Side-chain substitutions in a minibinder against dihydrofolate reductase

The starting design was a 67-residue, three-helix minibinder that lay against a helix and several neighbouring loops of dihydrofolate reductase from Micrococcaceae. The structures and outcomes described here are computed predictions, unverified by experiment.

Target sequence: MSIKLVVAHDNERGIGRAGQLPWRLPGEMAKLSAATRRTADPSKRNALVMGRLTYESFPASRRPLAGRLNVVVTSRPIPDAEVQTAATLEAAVAEAVGAADVEDVFIFGGARIYKEALDDLIPDELLVSVVDGVFQCDTFLSHLPASYILEKSTEETYEGTRVVHERYRLRR

Starting binder: MSEKWKELKEEVEKYLKFVEEELKVAGYAAEVYRKEIKEAREILEMIERGDYEGAEKKYMLLMKYNI

Folding the sequences together gives this model.
């Protein structure tokens, strides 16, 4: 069981603009999906923990996000039958960790959830994609705590846009 | 077929290859990948029969929401 944070940000640490992702990189999105779907145990799935606005940013036809347990941080009910809810990030993670068929937990956004995770939850790993450019974001990712060490970095190009995929691990 | 439609076909083939490889290691998510493979193959069939605009529209929707 590992708690991971997954995020993409631009060269100025921007993660959104007016509640939407400011870039469209389908190849990068496919890799994000694969990373959150993959399990070592074929009988288990991963969980996604996200804020209500992030969950609702996906089209209704794509909710809940397939192949993963969706846990939404909200005080309001969500009418989808197979979605878990919790009033706090701590409680949402506890729901995900307590599920017998969950292997890893992914913190999936948005900005408030990322900040709370980095400040309080302290994920075991950070999976960070840096999209080359400045996309006039109005929402940003906090600087990573010094307790995280860059373990691996790879570079790919998606439709002419350079993306650096970074994996951070928590210092001992 | 125009250069635009050759590029679309190549993108769909690249995507199909990616999801086929992911299916091999999918485990619990295997059914999600089988659905995505089916969609990609349907798009290629549309291209093959000359429904290029229909194929493009379906591919754009698939790529927008394939999270």
């Amino acid at each position: 069981m590992s708690i991971k944070l997954v995020v993409a940000h631009d060269n100025e640490r921007g993660i959104g603009r007016a509640g939407q992702l400011p870039w469209r990189l389908p190849g990068e999105m496919a890799k994000l999906s694969a990373a959150t779907r993959r399990t070592a145990d074929p009988s288990k799935r991963n969980a996604l923990v996200m804020g209500r606005l992030t969950y609702e940013s996906f089209p209704a036809s794509r909710r809940p996000l397939a192949g993963r347990l969706n846990v939404v941080v909200t005080s309001r009910p969500i009418p989808d039958a197979e979605v878990q809810t919790a009033a706090t990030l701590e409680a949402a993670v506890a729901e995900a960790v307590g599920a017998a068929d969950v292997e890893d937990v992914f913190i999936f956004g948005g900005a408030r959830i990322y900040k709370e995770a980095l400040d309080d939850l302290i994920p075991d790993e950070l999976l960070v994609s840096v999209v080359d450019g400045v996309f006039q974001c109005d929402t940003f990712l906090s600087h990573l705590p010094a307790s995280y060490i860059l373990e691996k970095s790879t570079e790919e190009t998606y439709e002419g846009t350079r993306v650096v995929h970074e994996r951070y691990r928590l210092r001992r | 077929m125009s250069e635009k439609w050759k590029e679309l076909k190549e993108e769909v083939e690249k995507y199909l290859k990616f999801v086929e490889e992911e299916l091999k290691v999918a485990g619990y998510a295997a059914e999600v990948y089988r659905k995505e493979i089916k969609e990609a193959r349907e798009i290629l069939e549309m291209i093959e029969r000359g429904d290029y605009e229909g194929a493009e529209k379906k591919y754009m929707l698939l790529m927008k929401y394939n999270i």

The binder's first helix set Tyr15, Phe18 and Glu22 against the target's Ala30, Ala34 and Arg38. In the following loop, Tyr28 lay along target residues 42 to 45, while binder Ala29, Tyr33 and Glu36 gathered around target Arg37. The binder's tail ended with Ile67 among the target's Met29, Leu32, Phe58, Leu65 and Phe108. Each variant was built on the best design so far, called the parent.

Against the target, the variant with p.Glu22Gln, p.Tyr28Gln and p.Lys64Trp was predicted to perform far worse than the parent. It had no reliable docked position. Glutamine removed the charge behind binder Glu22's salt bridge to target Arg38, and also replaced the ring resting on target Lys44 and Arg45. Binder Lys64 had only grazed target Arg24.

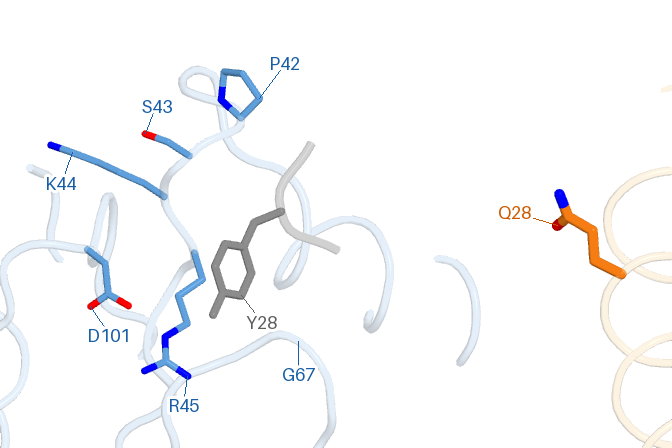
p.Tyr28Gln overlaid on the parent's pose near target Pro42, Lys44 and Arg45, with the old side chain gray, the new one orange and target residues blue. In every panel, a dashed line is a polar contact in that particular model; the description keeps to bonds found in a majority of the models.

As a result of p.Tyr28Trp, p.Tyr33Asp and p.Leu62Tyr, much of the predicted affinity was lost. The model could not place this binder with confidence. Aspartate might have complemented target Arg37 in charge, but it lacked the broad face that binder Tyr33 had laid against that residue. The two enlarged side chains could also have contributed.

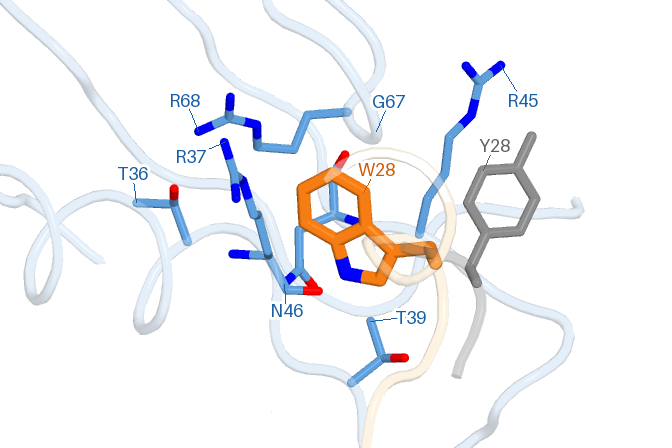
p.Tyr28Trp overlaid on the parent's pose, with target Arg37, Arg45 and Gly67.

For p.Val25Tyr, p.Tyr65Trp and p.Asn66Phe, the predicted binding outlook was negative. The binder's new Tyr25 reached target Arg38, and Trp65 kept the old contacts with target Pro59 and Arg62. Binder Phe66 leaned on target Ala30 and Ser33, but the backbone hydrogen bond to Ser33 disappeared. Added aromatic surface apparently did not pay for what it disturbed.

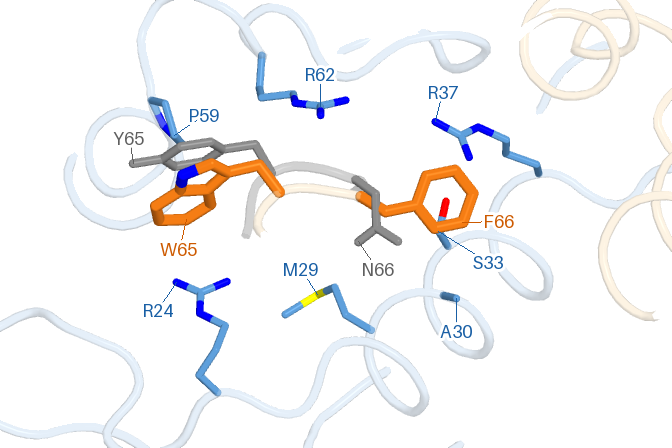
p.Asn66Phe and p.Tyr65Trp with target Ala30, Ser33, Pro59 and Arg62.

The combination of p.Glu22Tyr, p.Val25Leu, p.Tyr28Glu and p.Leu61Pro amounted to a large predicted setback. No convincing complex emerged. The binder gave up both its acidic partner for target Arg38 and its ring at position 28, and proline may have distorted its third helix.

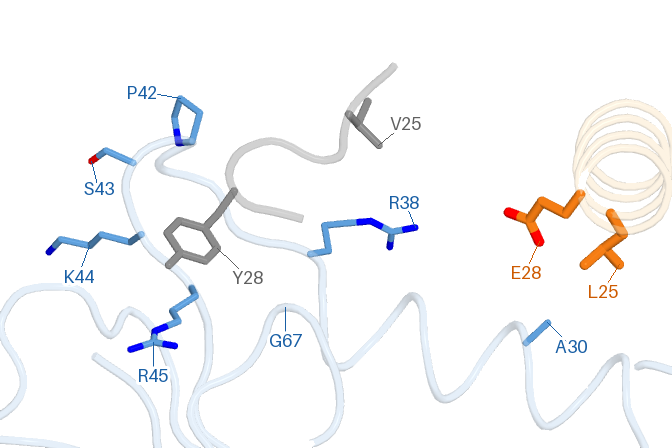
p.Tyr28Glu and p.Val25Leu overlaid on the parent's pose, with target Arg38, Lys44 and Arg45.

All told, the variant with p.Tyr28Phe, p.Tyr65Phe and p.Asn66Glu was expected to bind much more weakly. Its placement was uncertain. Both binder tyrosines lost only a hydroxyl, while the tail gained a negative charge where Asn66 had made a backbone hydrogen bond to target Ser33. The parent's contacts did not explain so large a drop.

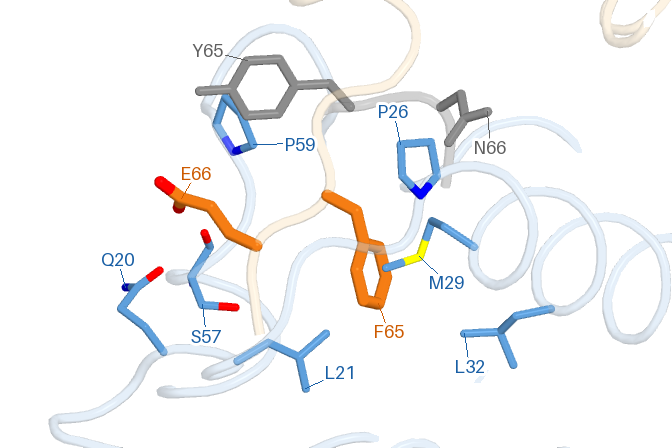
p.Tyr65Phe and p.Asn66Glu overlaid on the parent's pose, with target Pro26, Met29 and Pro59.

Regarding the target, the variant with p.Glu22Val, p.Val32Leu and p.Leu61Tyr was modelled as a far worse binder than the parent. It too lacked a dependable pose. Valine could not form the salt bridge to target Arg38, and the longer leucine may have crowded target Ala66, which binder Val32 had touched.

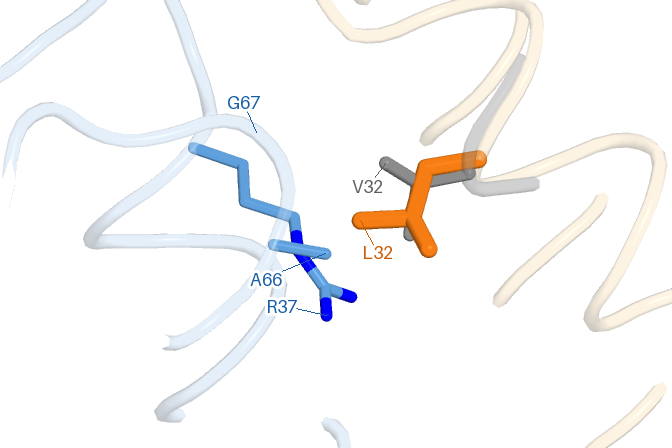
p.Val32Leu with target Arg37, Ala66 and Gly67.

Against the target, the p.Phe18His variant was predicted to perform far worse than the parent. This substitution alone left the docking unresolved. Binder Phe18 had covered target Ala30 and Ala34, whose methyl groups form a low, nonpolar patch on the helix. A smaller, polar ring probably suited that patch poorly.

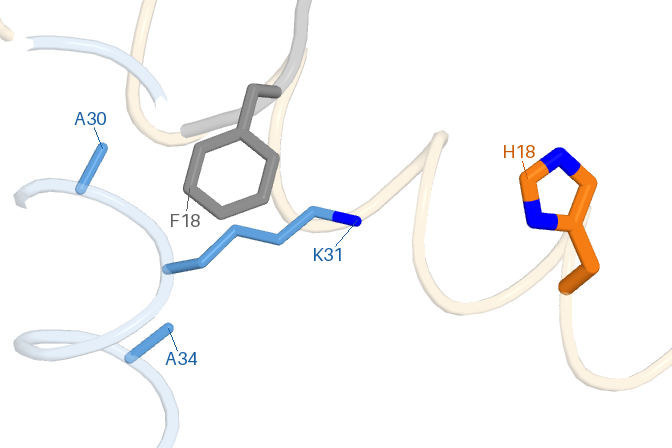
p.Phe18His overlaid on the parent's pose, with target Ala30, Lys31 and Ala34.

With p.Tyr15Pro, p.Val25Ile, p.Met63Ser and p.Tyr65Phe, computed affinity fell steeply. The binder found no clear seat. Proline removed the ring touching target Ala30 and risked kinking the binder's first helix, while serine offered little to replace binder Met63's packing against target Pro26.

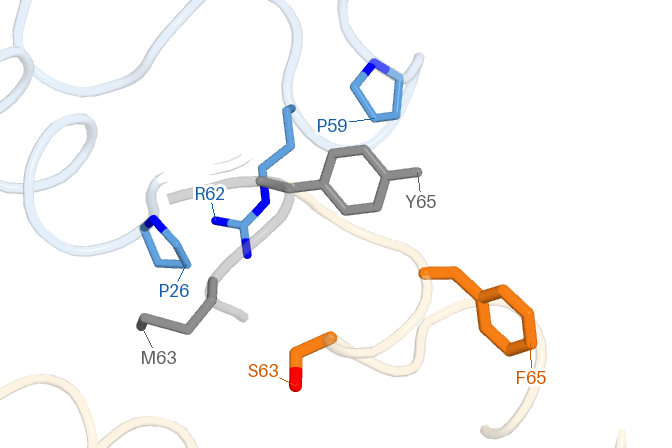
p.Tyr65Phe and p.Met63Ser overlaid on the parent's pose, with target Pro26, Pro59 and Arg62.

For p.Phe18Trp, p.Tyr33Phe and p.Asn66Ser, the predicted outlook was strongly negative. No trustworthy pose was available to inspect. The substitutions altered the binder's contacts with the target's alanine patch, Arg37 and Ser33 at once, so none could be singled out.

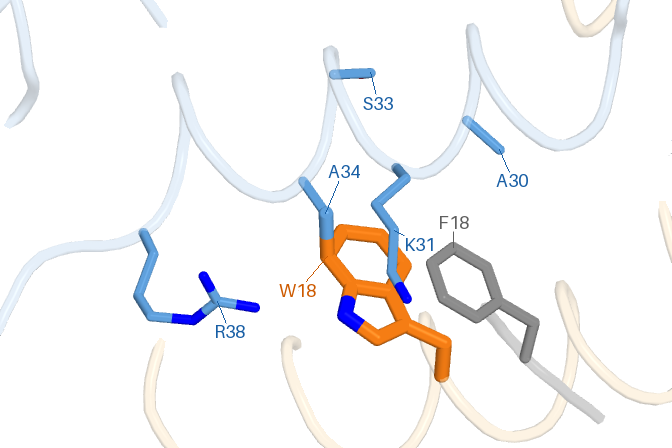
p.Phe18Trp with target Ala30, Lys31 and Ala34.

Together, p.Glu22Gln, p.Tyr28Gln and p.Tyr33Phe were a major predicted setback. Docking was again uncertain. The same glutamine pair had appeared in the first variant, which cast suspicion on losing the salt bridge to target Arg38, the binder's Tyr28 ring, or both.

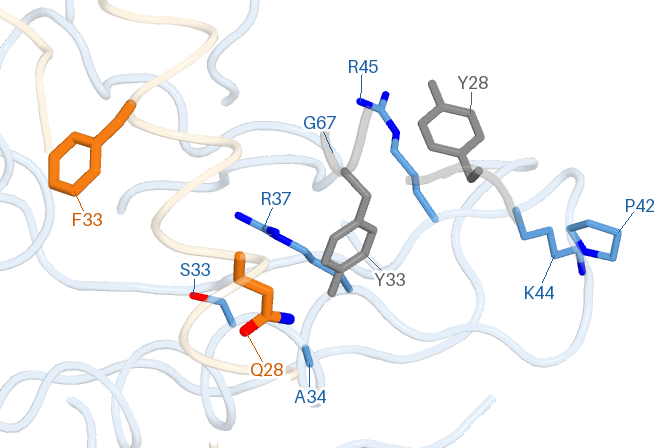
p.Tyr28Gln and p.Tyr33Phe overlaid on the parent's pose, with target Arg37, Lys44 and Arg45.

All told, the variant with p.Tyr28Trp, p.Leu62Gln and p.Met63Leu was expected to bind more strongly, and it became the parent. Binder Trp28 kept the main-chain hydrogen bond with target Pro42 and the packing on Lys44 and Arg45, and extended to Gly67. Binder Gln62 made a backbone hydrogen bond to target Arg62, while Leu63 drew away from target Pro26. In the binder's tail, Tyr65 moved from target Pro59 and Arg62 to Arg24, and Asn66 lost its bond to target Ser33. The credit could not be divided, but tryptophan at 28, previously part of a setback, was evidently tolerated.

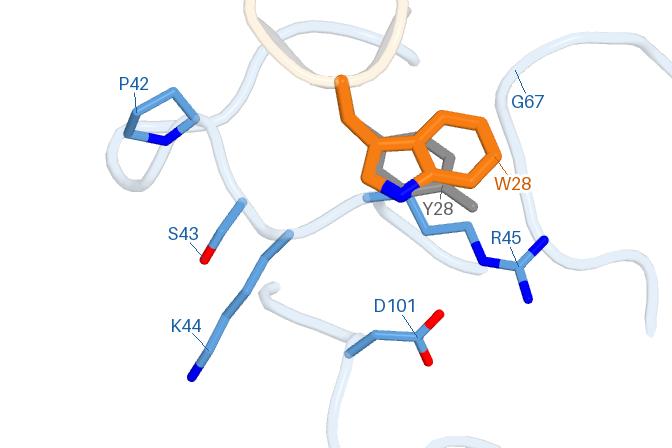
p.Tyr28Trp with target Pro42, Lys44, Arg45 and Gly67.

Regarding the target, the p.Ala29Asn variant was modelled as a far better binder than the parent, and it was carried forward. Binder Ala29 had simply rested on target Arg37. Asparagine packed against both Arg37 and Gly67 of the target and hydrogen-bonded to their backbones. Its short amide probably tied the binder's loop to exposed main-chain groups that a methyl could not satisfy. Binder Trp28 also gained target Ser43 and Tyr65 gained target Pro26, although Val32 loosened from target Ala66.

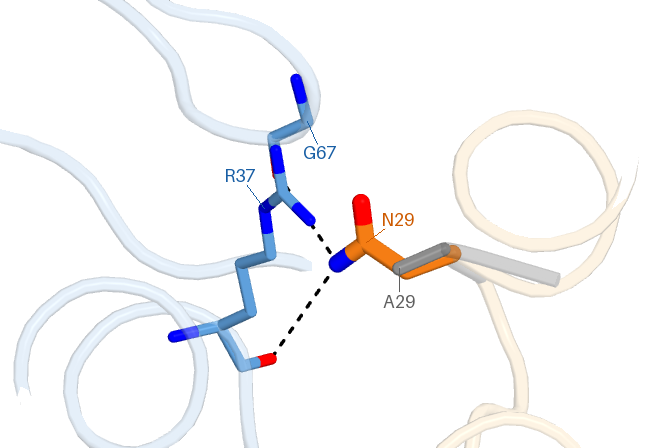
p.Ala29Asn with target Arg37 and Gly67.

Against the target, the variant with p.Phe18Trp, p.Leu61Met and p.Gln62Asp was predicted to perform far worse than the parent. Binder Trp18 covered target Ala30 and Ala34 but missed Lys31, which phenylalanine had reached in the parent. Binder Met61 lost the backbone hydrogen bond to target Arg62, though Asp62 kept its own and Asn66 added one. Binder Tyr65 left target Pro26 and Met29 for Pro59. A poorer fit at either site could have been responsible.

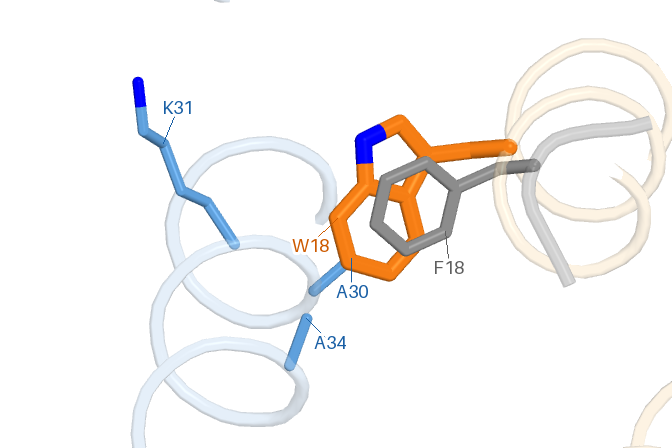
p.Phe18Trp with target Ala30, Lys31 and Ala34.

As a result of p.Val32Ile, p.Tyr65Asn and p.Ile67Val, predicted affinity dropped sharply. Binder Asn65 hydrogen-bonded to target Arg24 but gave up tyrosine's packing on Arg24, Pro26 and Met29. Binder Val67 touched target Met29 but missed Leu32 and Leu65. Binder Ile32 settled on target Ala66, while nearby Asn29 lost hold of target Gly67 and Tyr33 left target Arg37. Both the loop and the tail seemed to have loosened.

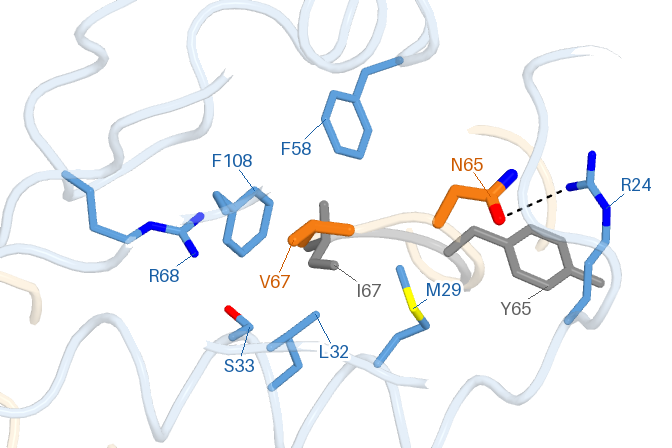
p.Ile67Val and p.Tyr65Asn with target Arg24, Met29, Phe58 and Phe108.

For p.Trp28Tyr, p.Lys38Ala, p.Gln62Leu and p.Ile67Val, the predicted outlook was positive, and this variant became the parent. Binder positions 28 and 62 reverted to their starting residues, giving up the contact with target Gly67 and a backbone hydrogen bond to target Arg62, respectively. This time binder Val67 kept all of isoleucine's contacts and added target Met29 and Ser33, so its fit appeared to depend on the accompanying substitutions. Binder Ala38 made no lasting contact, but neighbouring Glu39 formed a salt bridge with target Arg62, perhaps helped by removal of the lysine's charge. No substitution could be credited alone.

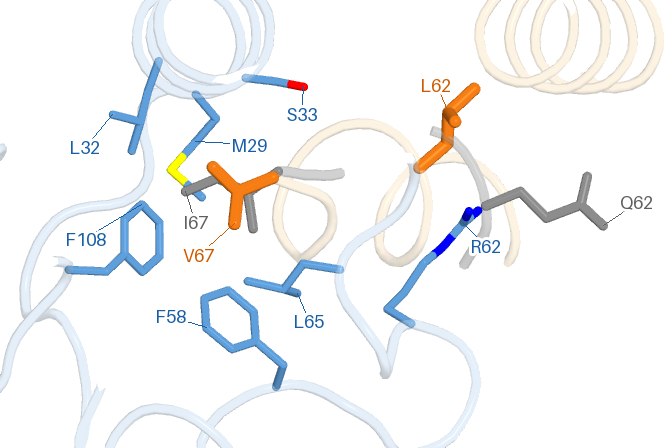
p.Ile67Val and p.Gln62Leu with target Met29, Leu32, Phe58, Arg62 and Phe108.

The set of p.Glu11Lys, p.Phe18Trp, p.Leu61Tyr and p.Leu62Asp was a large predicted setback. Binder Lys11 removed a like-charge pairing with target Glu159 but hardly touched it. Binder Trp18 again missed target Lys31, and Tyr15 lost target Ala30. Binder Tyr61 abandoned leucine's packing on target Pro59 and its backbone hydrogen bond to Arg62. A new backbone bond from binder Asp62 to that arginine apparently did not compensate.

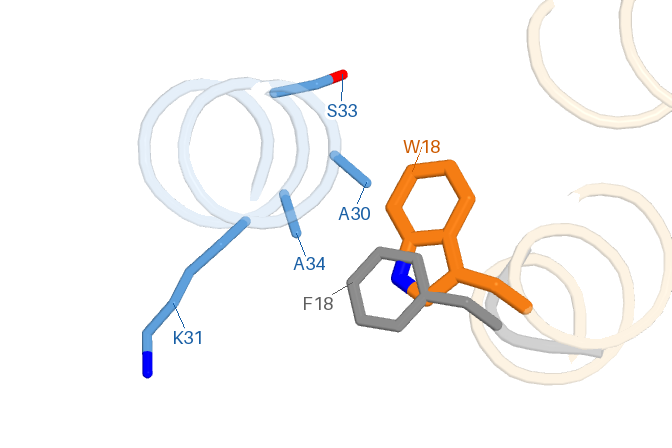
p.Phe18Trp with target Ala30, Lys31, Ser33 and Ala34.

All told, the p.Glu11Met variant was expected to bind about as well as the parent, which was retained. Methionine replaced the acid near target Glu159 and packed against both that residue and Pro26, suggesting that the apparent repulsion had cost little.

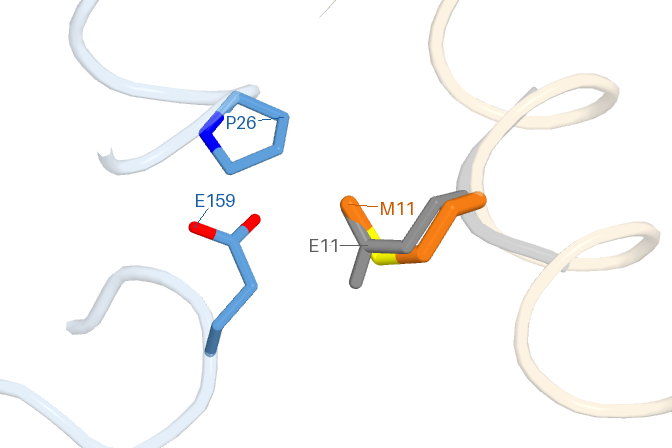
p.Glu11Met with target Pro26 and Glu159.

The best design therefore differed from the start by p.Ala29Asn, p.Lys38Ala, p.Met63Leu and p.Ile67Val. It was predicted to bind far better than the starting design, with a confidently modelled interface.

Final binder: MSEKWKELKEEVEKYLKFVEEELKVAGYNAEVYRKEIAEAREILEMIERGDYEGAEKKYMLLLKYNV

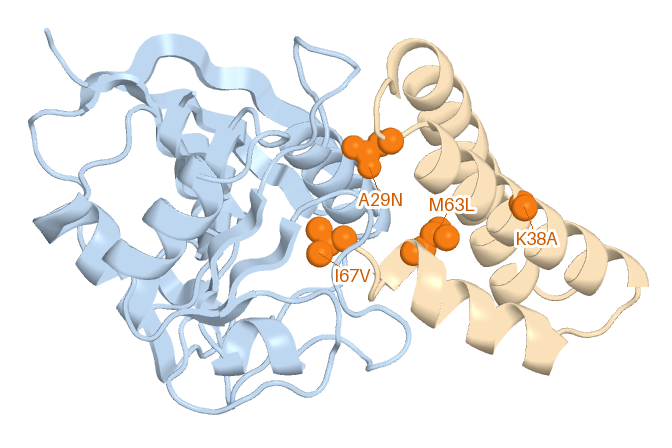
The final complex, with the target pale blue, the binder pale orange and side chains that differ from the start shown as orange spheres.

The clearest preferences in these predictions, each isolated by a single substitution, were for asparagine at binder position 29, bonding to the target backbone at Gly67, and phenylalanine at 18, covering target Ala30 and Ala34. On evidence from combined substitutions, they also favored tyrosine or tryptophan at 28 along the target's Pro42 to Arg45 loop, and valine or isoleucine at 67 in the hydrophobic pocket around target Phe58 and Phe108. The best design met the target's arginines with acids, pairing Glu22 with Arg38, Glu36 with Arg37 and Glu39 with Arg62. It also kept Tyr33 against target Arg37, and Leu61 and Tyr65 against target Pro59.

The predictions argued against histidine at binder position 18 and, less directly, against tryptophan there, polar replacements at 28, aspartate at 62 and proline in the helices. Every variant that replaced binder Glu22, Tyr33, Leu61, Tyr65 or Asn66 also fared worse, though always alongside other substitutions. Overall, the model favored a close fit and well-placed backbone hydrogen bonds over added bulk.